Nanobody swaps against a gamma-butyrobetaine hydroxylase-like domain

The binder covers a surface made mostly of strands, where exposed backbone and hydrophobic side chains lie among glutamates. This surface belongs to a gamma-butyrobetaine hydroxylase-like N-terminal domain-containing protein from Hyphomicrobiales. All structures and binding changes here come from a model's assessment of each interface, not from measurement.

Target: MGLQPQSTVDGPLFDANDAPEEIVVARGGRDFRMSWTDGSKAETGAEQLRLRCRCAWCTRARADGEFPNAFEDVAIVAIEPFGAHAAHIRFSDGHDRGIFPWTYLRGIATGAAEAAVRPRG

Starting nanobody: QVQLVESGGGLVQAGGSLRLSCAASGRIPSNLFIGWFRQAPGKERDIVAAILWSTGRKYYADSVKGRFTISRDNAKNTVYLQMNSLKPEDTAVYYCNANKAILNTDGSGGSWGQGTQVTVSS

Predicted structure:
């Protein structure tokens, strides 16, 4: 039934230090830039987030070899706090199960997070 | 529900500044974003900026980043939009909005003020 559970959400609200202090949204929700209090910045696109969604449905699709390798023209249509450390992100393709810890979003934007398709050929 | 009253609009020359205010009445939930959308004649309503009431974290549209600053005054239950370096393309009705999400591409949902006109002449 889904992803390995993230830590409980009993910490601070959406104001935890791992959340960005500022977000800039561009191109109708296709581009997403973040800034943190330590001066660091990162940017990514909606498709990159969609490709790296780790919800139970996406995890199962990858395990079954059925996960798409592209999401043409996908945009972020809503961003909502999810506990102290994550964002609930809804996408224009109707996918609304995306819970993205801020540290994971930062990793996607900096290239540290694994892509949706693993590099084994 | 939260009621919102905007003020501070007006006529200003390009390069000038204005400060919009949005006074909120009622109880403001901690997870609520209060912010601004704008609608120019013949155009769709666009997000401008929003601030998370509980923390003061800020969200901006790319087109205003660096020129507009959103802020809050907890004691007055008021959100401000400081608009500097105004351009004719900033001409619009500016609406205050309160919502649980910071991005809603059609501008629907939440509570809305009645709007305040900003006109930037060249």
């Amino acid at each position: 039934m889904g992803l390995q559970p993230q830590s409980t959400v009993d910490g601070p609200l959406f104001d935890a230090n791992d959340a960005p202090e500022e977000i800039v949204v561009a191109r109708g929700g296709r581009d997403f830039r973040m800034s943190w209090t330590d001066g660091s910045k990162a940017e990514t696109g909606a498709e990159q987030l969609r490709l790296r969604c780790r919800c139970a449905w996406c995890t199962r699709a990858r395990a079954d070899g059925e996960f798409p390798n592209a999401f043409e023209d996908v945009a972020i249509v809503a961003i909502e706090p999810f506990g102290a450390h994550a964002a609930h992100i809804r996408f224009s393709d109707g996918h609304d199960r995306g819970i993205f810890p801020w540290t994971y979003l930062r990793g996607i934007a900096t290239g540290a997070a694994e892509a949706a398709v693993r590099p084994r050929g | 529900q939260v009621q919102l009253v905007e003020s501070g609009g007006g006529l200003v020359q390009a390069g000038g500044s204005l400060r919009l205010s949005c006074a909120a009445s009622g109880r403001i939930p901690s997870n609520l974003f209060i912010g601004w959308f704008r609608q120019a004649p013949g155009k769709e309503r666009d997000i401008v900026a929003a601030i998370l009431w509980s923390t003061g974290r800020k969200y901006y549209a790319d087109s205003v980043k660096g020129r507009f600053t959103i802020s809050r005054d907890n004691a007055k239950n008021t959100v401000y939009l400081q608009m500097n370096s105004l351009k004719p393309e900033d001409t619009a009705v500016y609406y205050c909005n309160a919502n649980k999400a910071i991005l809603n591409t059609d501008g629907s949902g939440g509570s809305w003020g009645q709007g305040t006109q900003v006109t930037v002449s060249s």

Numbering runs sequentially along each chain, not by an antibody scheme. At the start, binder K58 in CDR2 and framework residues Y60 and D62 pair their backbones with the target strand from E21 to V25. Binder D62 and K65 form salt bridges with target R33 and E22, respectively. In CDR3, I102 bonds to the backbone of target I79, and in CDR1, F33 rests on target P81. Each mutant is built on and compared with the reference, the best design so far.

1. Against the target, N104L makes for a better predicted binder. In CDR3, the asparagine only grazes target V77, whereas leucine lies against V25, I76 and V77 and pairs with the V77 backbone. A nonpolar side chain probably suits this hydrophobic patch. Elsewhere, binder A101 reaches target E80, while binder R57 lets go of target P20. This mutant becomes the reference.

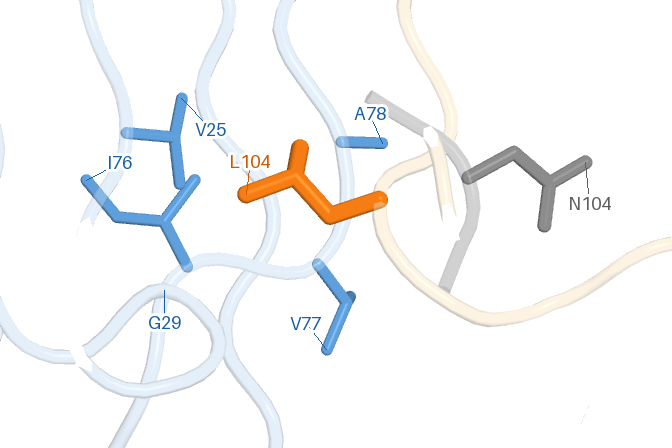
N104L near target V25, I76 and V77, with the old side chain gray, the new one orange and target residues blue. Each close-up shows one of several predicted models, with close polar atoms joined by dashes; the text follows the consensus of the predictions, so the two can differ.

2. For R57S/K100F/L104I, the model expects binding to fall sharply. In the reference, binder R57 lies against target A19 and E21, K100 skims target E80 and P81, and L104 covers the hydrophobic patch. The mutant cannot be placed reliably, so no single swap can be blamed.

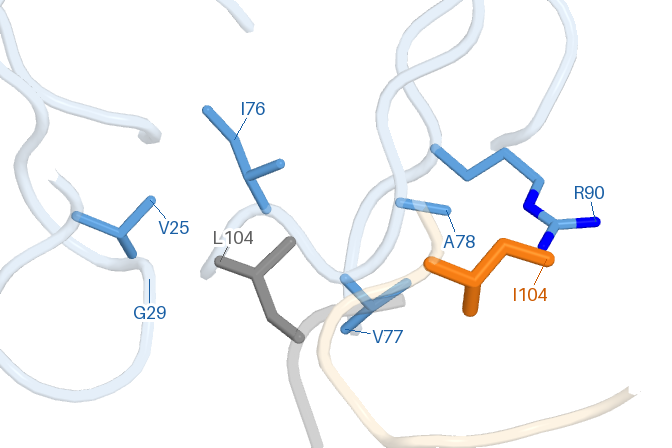
L104I laid onto the reference pose, near target V25, I76 and V77.

3. R57M/I102L/L104P is predicted to underperform the reference. M57 reaches target P20, I23 and W102, and L102 adds contact with target I23 and I79. Proline, however, gives up the hydrophobic patch and the backbone bond to target V77, and binder Y60 and D62 lose their bonds to target V25. Proline lacks a backbone NH and is a plausible cause, though it is not tested alone.

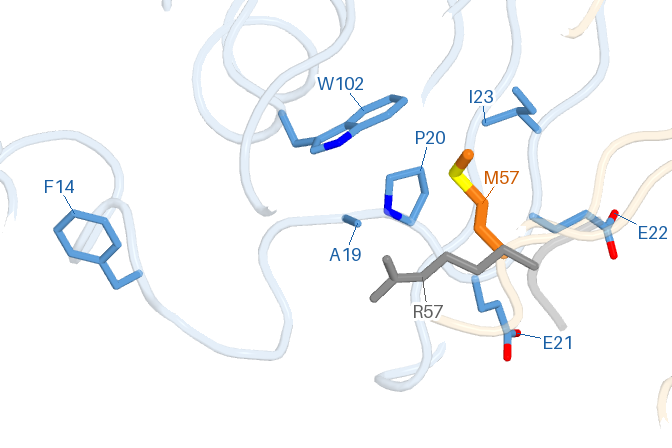
R57M among target P20, E21, I23 and W102.

4. In this model, K58L appears to leave the binder far worse at binding the target. Backbone pairing with target E21 and I23 survives, and leucine adds contact with E22, so the contacts do not explain the drop. Lysine's positive charge may matter beside these glutamates even without a salt bridge.

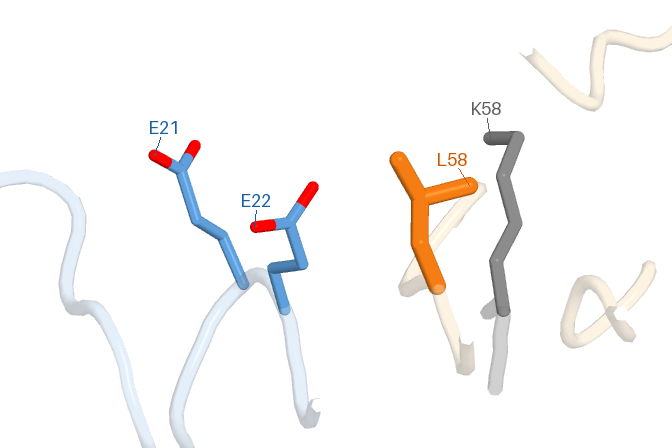
K58L beside target E21 and E22.

5. R57K/Y59E is expected to weaken binding greatly. In the reference, these CDR2 residues cover target A19, E21 and I23, but the mutant has no dependable placement. Trading an aromatic ring on target I23 for a negative charge near an acidic strand may be the problem.

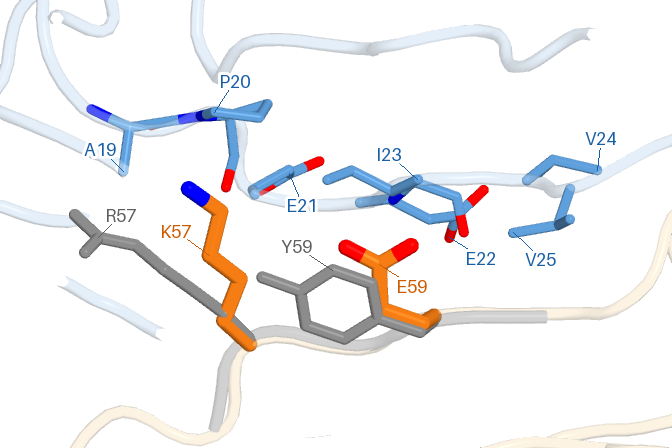
R57K/Y59E laid onto the reference pose, along target A19 to V25.

6. Mutant L103V/L104A shows a large loss in predicted affinity. Binder L103 only brushes target V77, A78 and R90, while L104 sits on the hydrophobic patch. The new arrangement is uncertain, but shortening both side chains plausibly leaves CDR3 too little to hold on with.

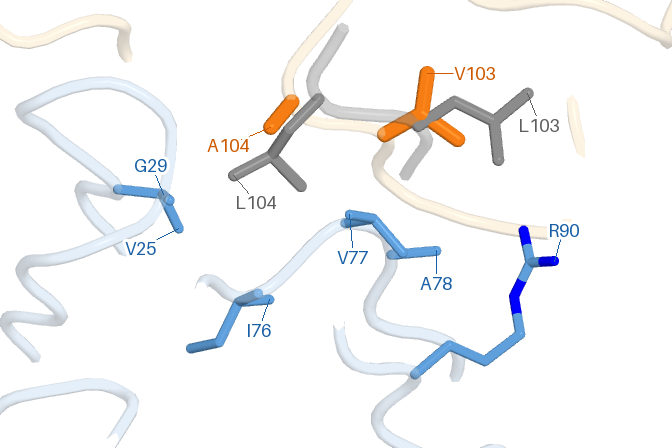
L103V/L104A near target V25, I76, V77, A78 and R90.

7. Against the target, R57M/L103Y makes for a better binder in the model. Methionine trades arginine's contacts with target A19 and E21 for the nonpolar P20, I23 and W102. Tyrosine, replacing a loosely engaged leucine, leans on target A78 and hydrogen-bonds to R90, although binder L104 eases away from target I76. Either swap could supply the gain, and both enter the reference.

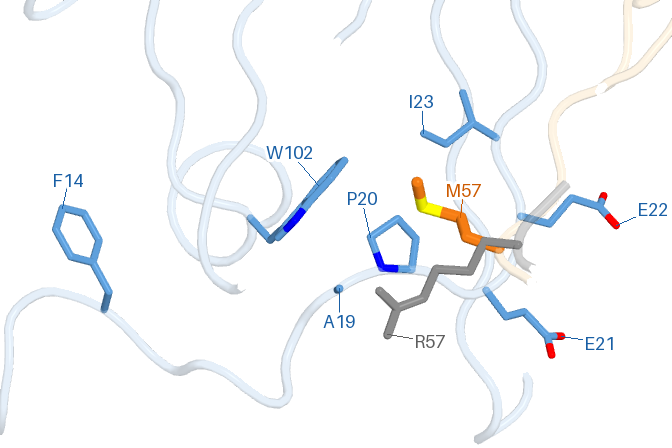
R57M with target P20, I23 and W102 nearby.

8. For T55S, the model expects binding to hold about level. Neither side chain at this CDR2 position keeps in contact with the target, which probably makes the methyl group dispensable. The reference keeps T55.

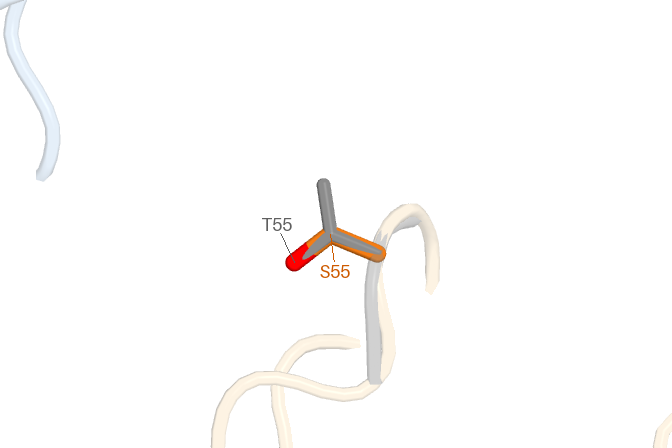
T55S, with no target residue close enough to draw.

9. K100Q/L104F falls short of the reference in predicted binding. Glutamine, like lysine, only skims target E80 and P81. Phenylalanine spreads across target V25, I76, V77 and I79 but loses leucine's backbone bond to V77. The bulky ring may disturb backbone pairing, or the lost charge near E80 may count.

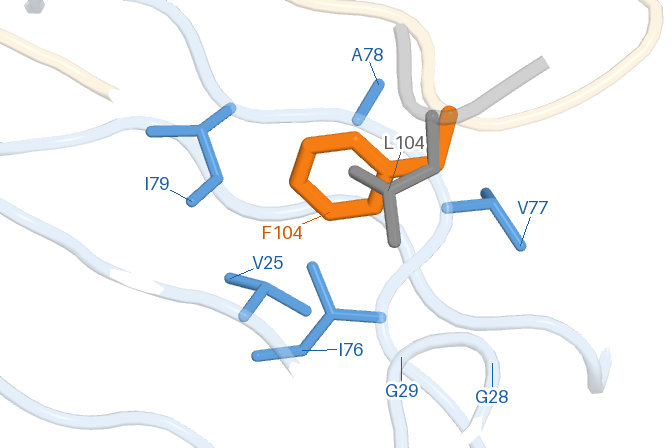
L104F beside target V25, I76, V77 and I79.

10. In this model, S54G appears to leave the binder no better or worse at binding. This CDR2 position makes no lasting contact with the target as serine or glycine. The reference stays as it is.

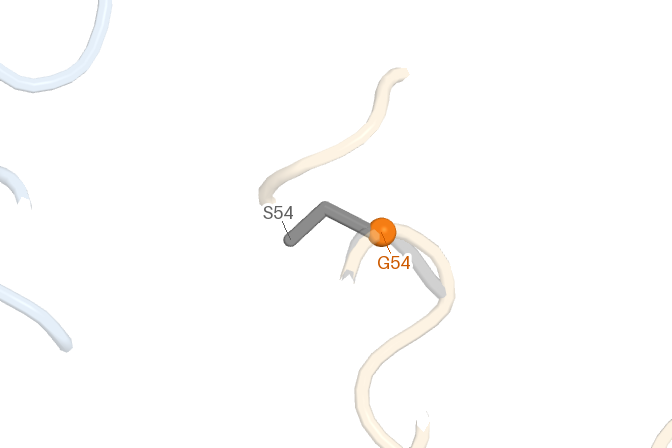
S54G, with the old binder laid onto the new pose and no target residue close enough to draw.

11. K58Y/A101S is expected to weaken binding severely. Tyrosine keeps the backbone pairing, adds a hydrogen bond to target E21 and lies against E21 and E22, but binder Y60 and K65 lose their packing against E22. Serine meets target E80 as alanine does. As with K58L, removing a positive charge beside the glutamates is a reasonable suspect.

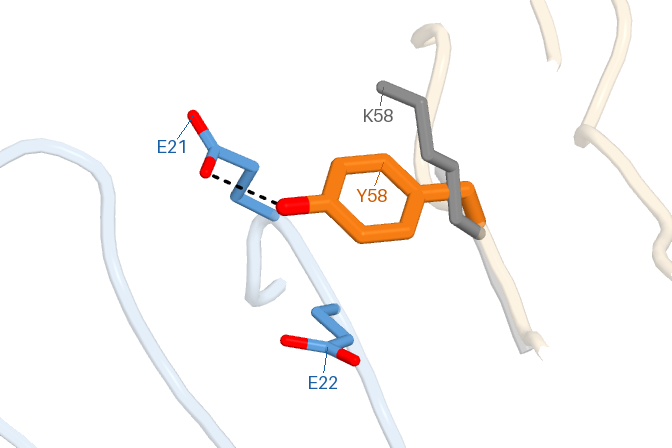
K58Y next to target E21 and E22.

12. Mutant F33Y/K58P/Y59S shows a large loss in computed affinity, and the binder shifts on the target. Y33 still meets target P81, but P58 drops the backbone bond to target E21, and S59 keeps target I23 while losing V25. Binder M57 also leaves target W102. New CDR3 contacts apparently cannot offset the disrupted CDR2 strand.

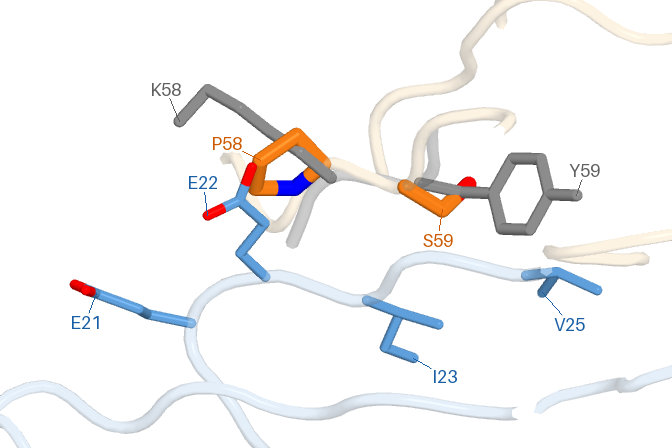
K58P/Y59S along target E21, E22, I23 and V25.

13. Against the target, L32Q/I102L/Y103L makes for a worse predicted binder. Position 32 in CDR1 stays out of the interface, and L102 adds packing to its backbone bond with target I79. Returning to leucine at 103 loosens contact with target A78 and removes the hydrogen bond to R90, which suggests, without isolating it, that tyrosine helps.

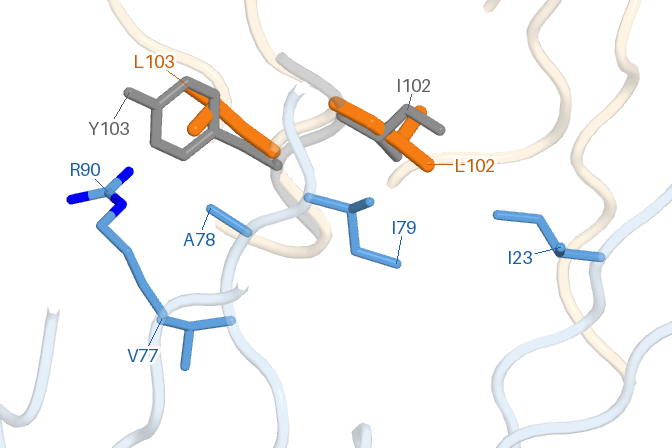
I102L/Y103L near target A78, I79 and R90.

14. For F33L/K58Y/L104I, the model expects binding to fall steeply. The swaps alter the residues facing target P81, the acidic strand and the hydrophobic patch all at once. No trustworthy complex emerges, so contacts cannot apportion the loss, though K58 is again missing.

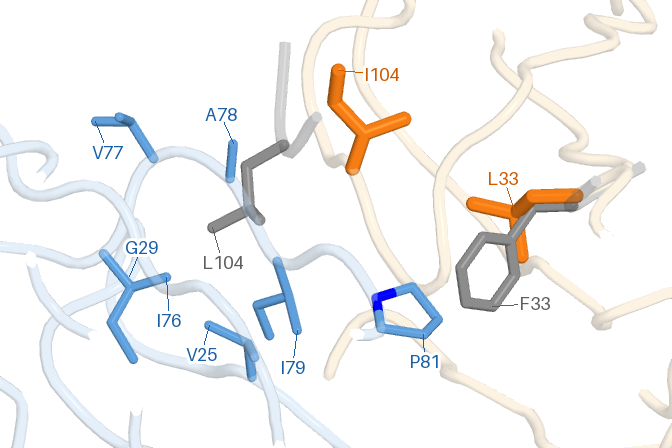
F33L and L104I laid onto the reference pose, with target V25, V77 and P81.

15. A101G is predicted to perform like the reference. Without its methyl group, this CDR3 residue only grazes target I79, E80 and P81. Binder Y103 moves its hydrogen bond from target R90 to E80 and lies against E80, perhaps compensating. The reference keeps A101.

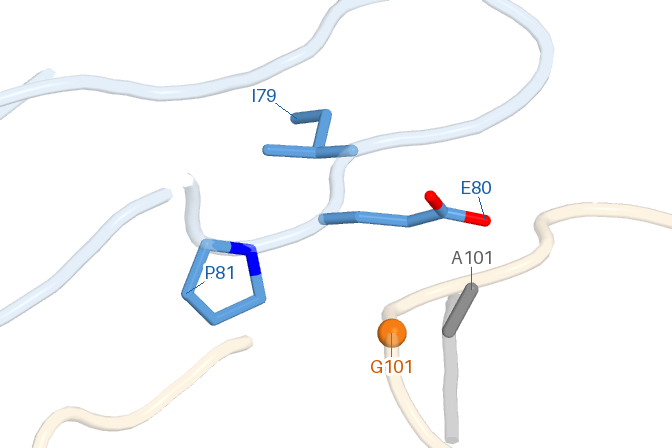
A101G beside target I79, E80 and P81.

16. In this model, L52Q/S54G/I102A appears to leave the binder better at binding the target. Q52 in CDR2 loosens contact with target P81, G54 stays clear, and A102 keeps the backbone bond to target I79. Binder Y103 gives up target R90 and settles against V25 and I76, while L104 loses target V25 and its bond to V77. Binder Y59 adds target V24. The smaller residue at 102 may let CDR3 rearrange, but its effect is not isolated. All three swaps enter the reference.

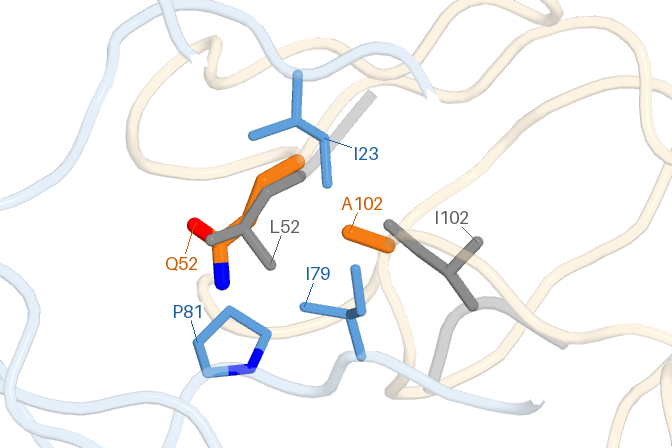
L52Q and I102A near target I23, I79 and P81.

17. F33I/A101N is expected to weaken binding greatly. Isoleucine still touches target P81, while asparagine exchanges alanine's packing against target E80 for glancing contacts from A78 to E80. A flat aromatic ring may fit the proline better, or position 101 may have little room.

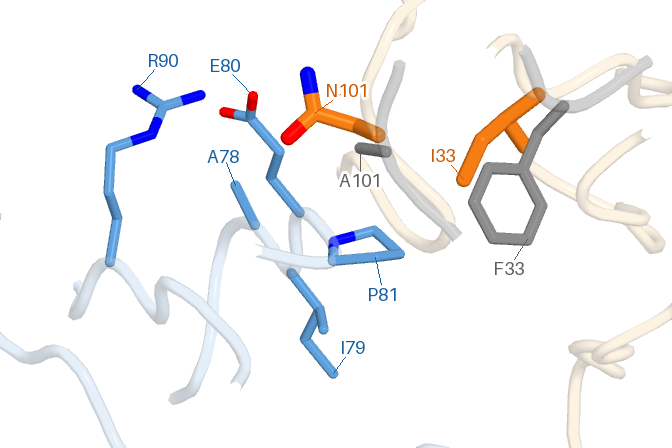
F33I/A101N near target A78, I79, E80 and P81.

18. Mutant N31D/F33S/G109Y shows a large loss in modelled affinity. Positions 31 in CDR1 and 109 in CDR3 lie outside the interface before and after. S33 no longer reaches target P81, and binder A101 leaves target E80, although binder T105 gains a hydrogen bond to the backbone of target V77. The missing ring at 33 is the likeliest cause, and the reference stands.

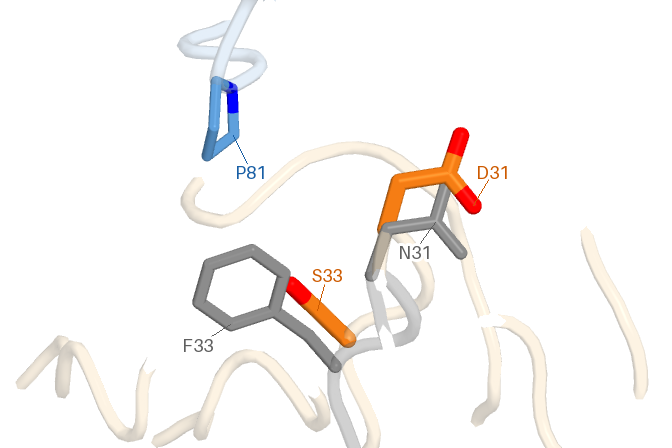
N31D and F33S, with target P81.

The best design is mutant 16, which carries L52Q/S54G/R57M/I102A/L103Y/L104 in place of the original residues, with the leucine at 104 coming from N104L. It is predicted to bind far better than the start, and its interface is modelled with confidence.

Final nanobody: QVQLVESGGGLVQAGGSLRLSCAASGRIPSNLFIGWFRQAPGKERDIVAAIQWGTGMKYYADSVKGRFTISRDNAKNTVYLQMNSLKPEDTAVYYCNANKAAYLTDGSGGSWGQGTQVTVSS

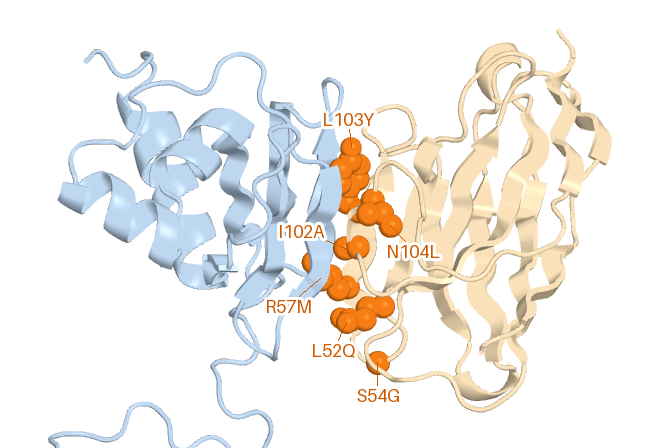
The whole final complex, with the target pale blue, the binder pale orange and side chains that differ from the start as orange spheres.

The predictions favor a binder that pairs its backbone with both target strands and covers the nonpolar side chains beside them. Along target E21 to V25, binder K58 and Y60 supply the pairing, and D62 and K65 the salt bridges. The preferred side chains here are a positive lysine at 58, an aromatic tyrosine at 59 and probably a nonpolar methionine at 57, facing target I23 and W102.

Along target V77 to P81, binder A102, Y103 and T105 supply the pairing. The model favors small residues at 101 and 102, tyrosine at 103 across the hydrophobic patch, leucine at 104 and phenylalanine at 33 against target P81. Only N104L shows a predicted gain on its own, and that leucine ends up against target A78. Positions 54 and 55 tolerate the small swaps tried.

The predictions argue most directly against losing K58. On the weaker evidence of combined swaps, they also disfavor replacing F33, putting proline in either paired segment, adding negative charge at 59 and shortening 103 and 104 together. Extra contacts alone do not ensure better predicted binding.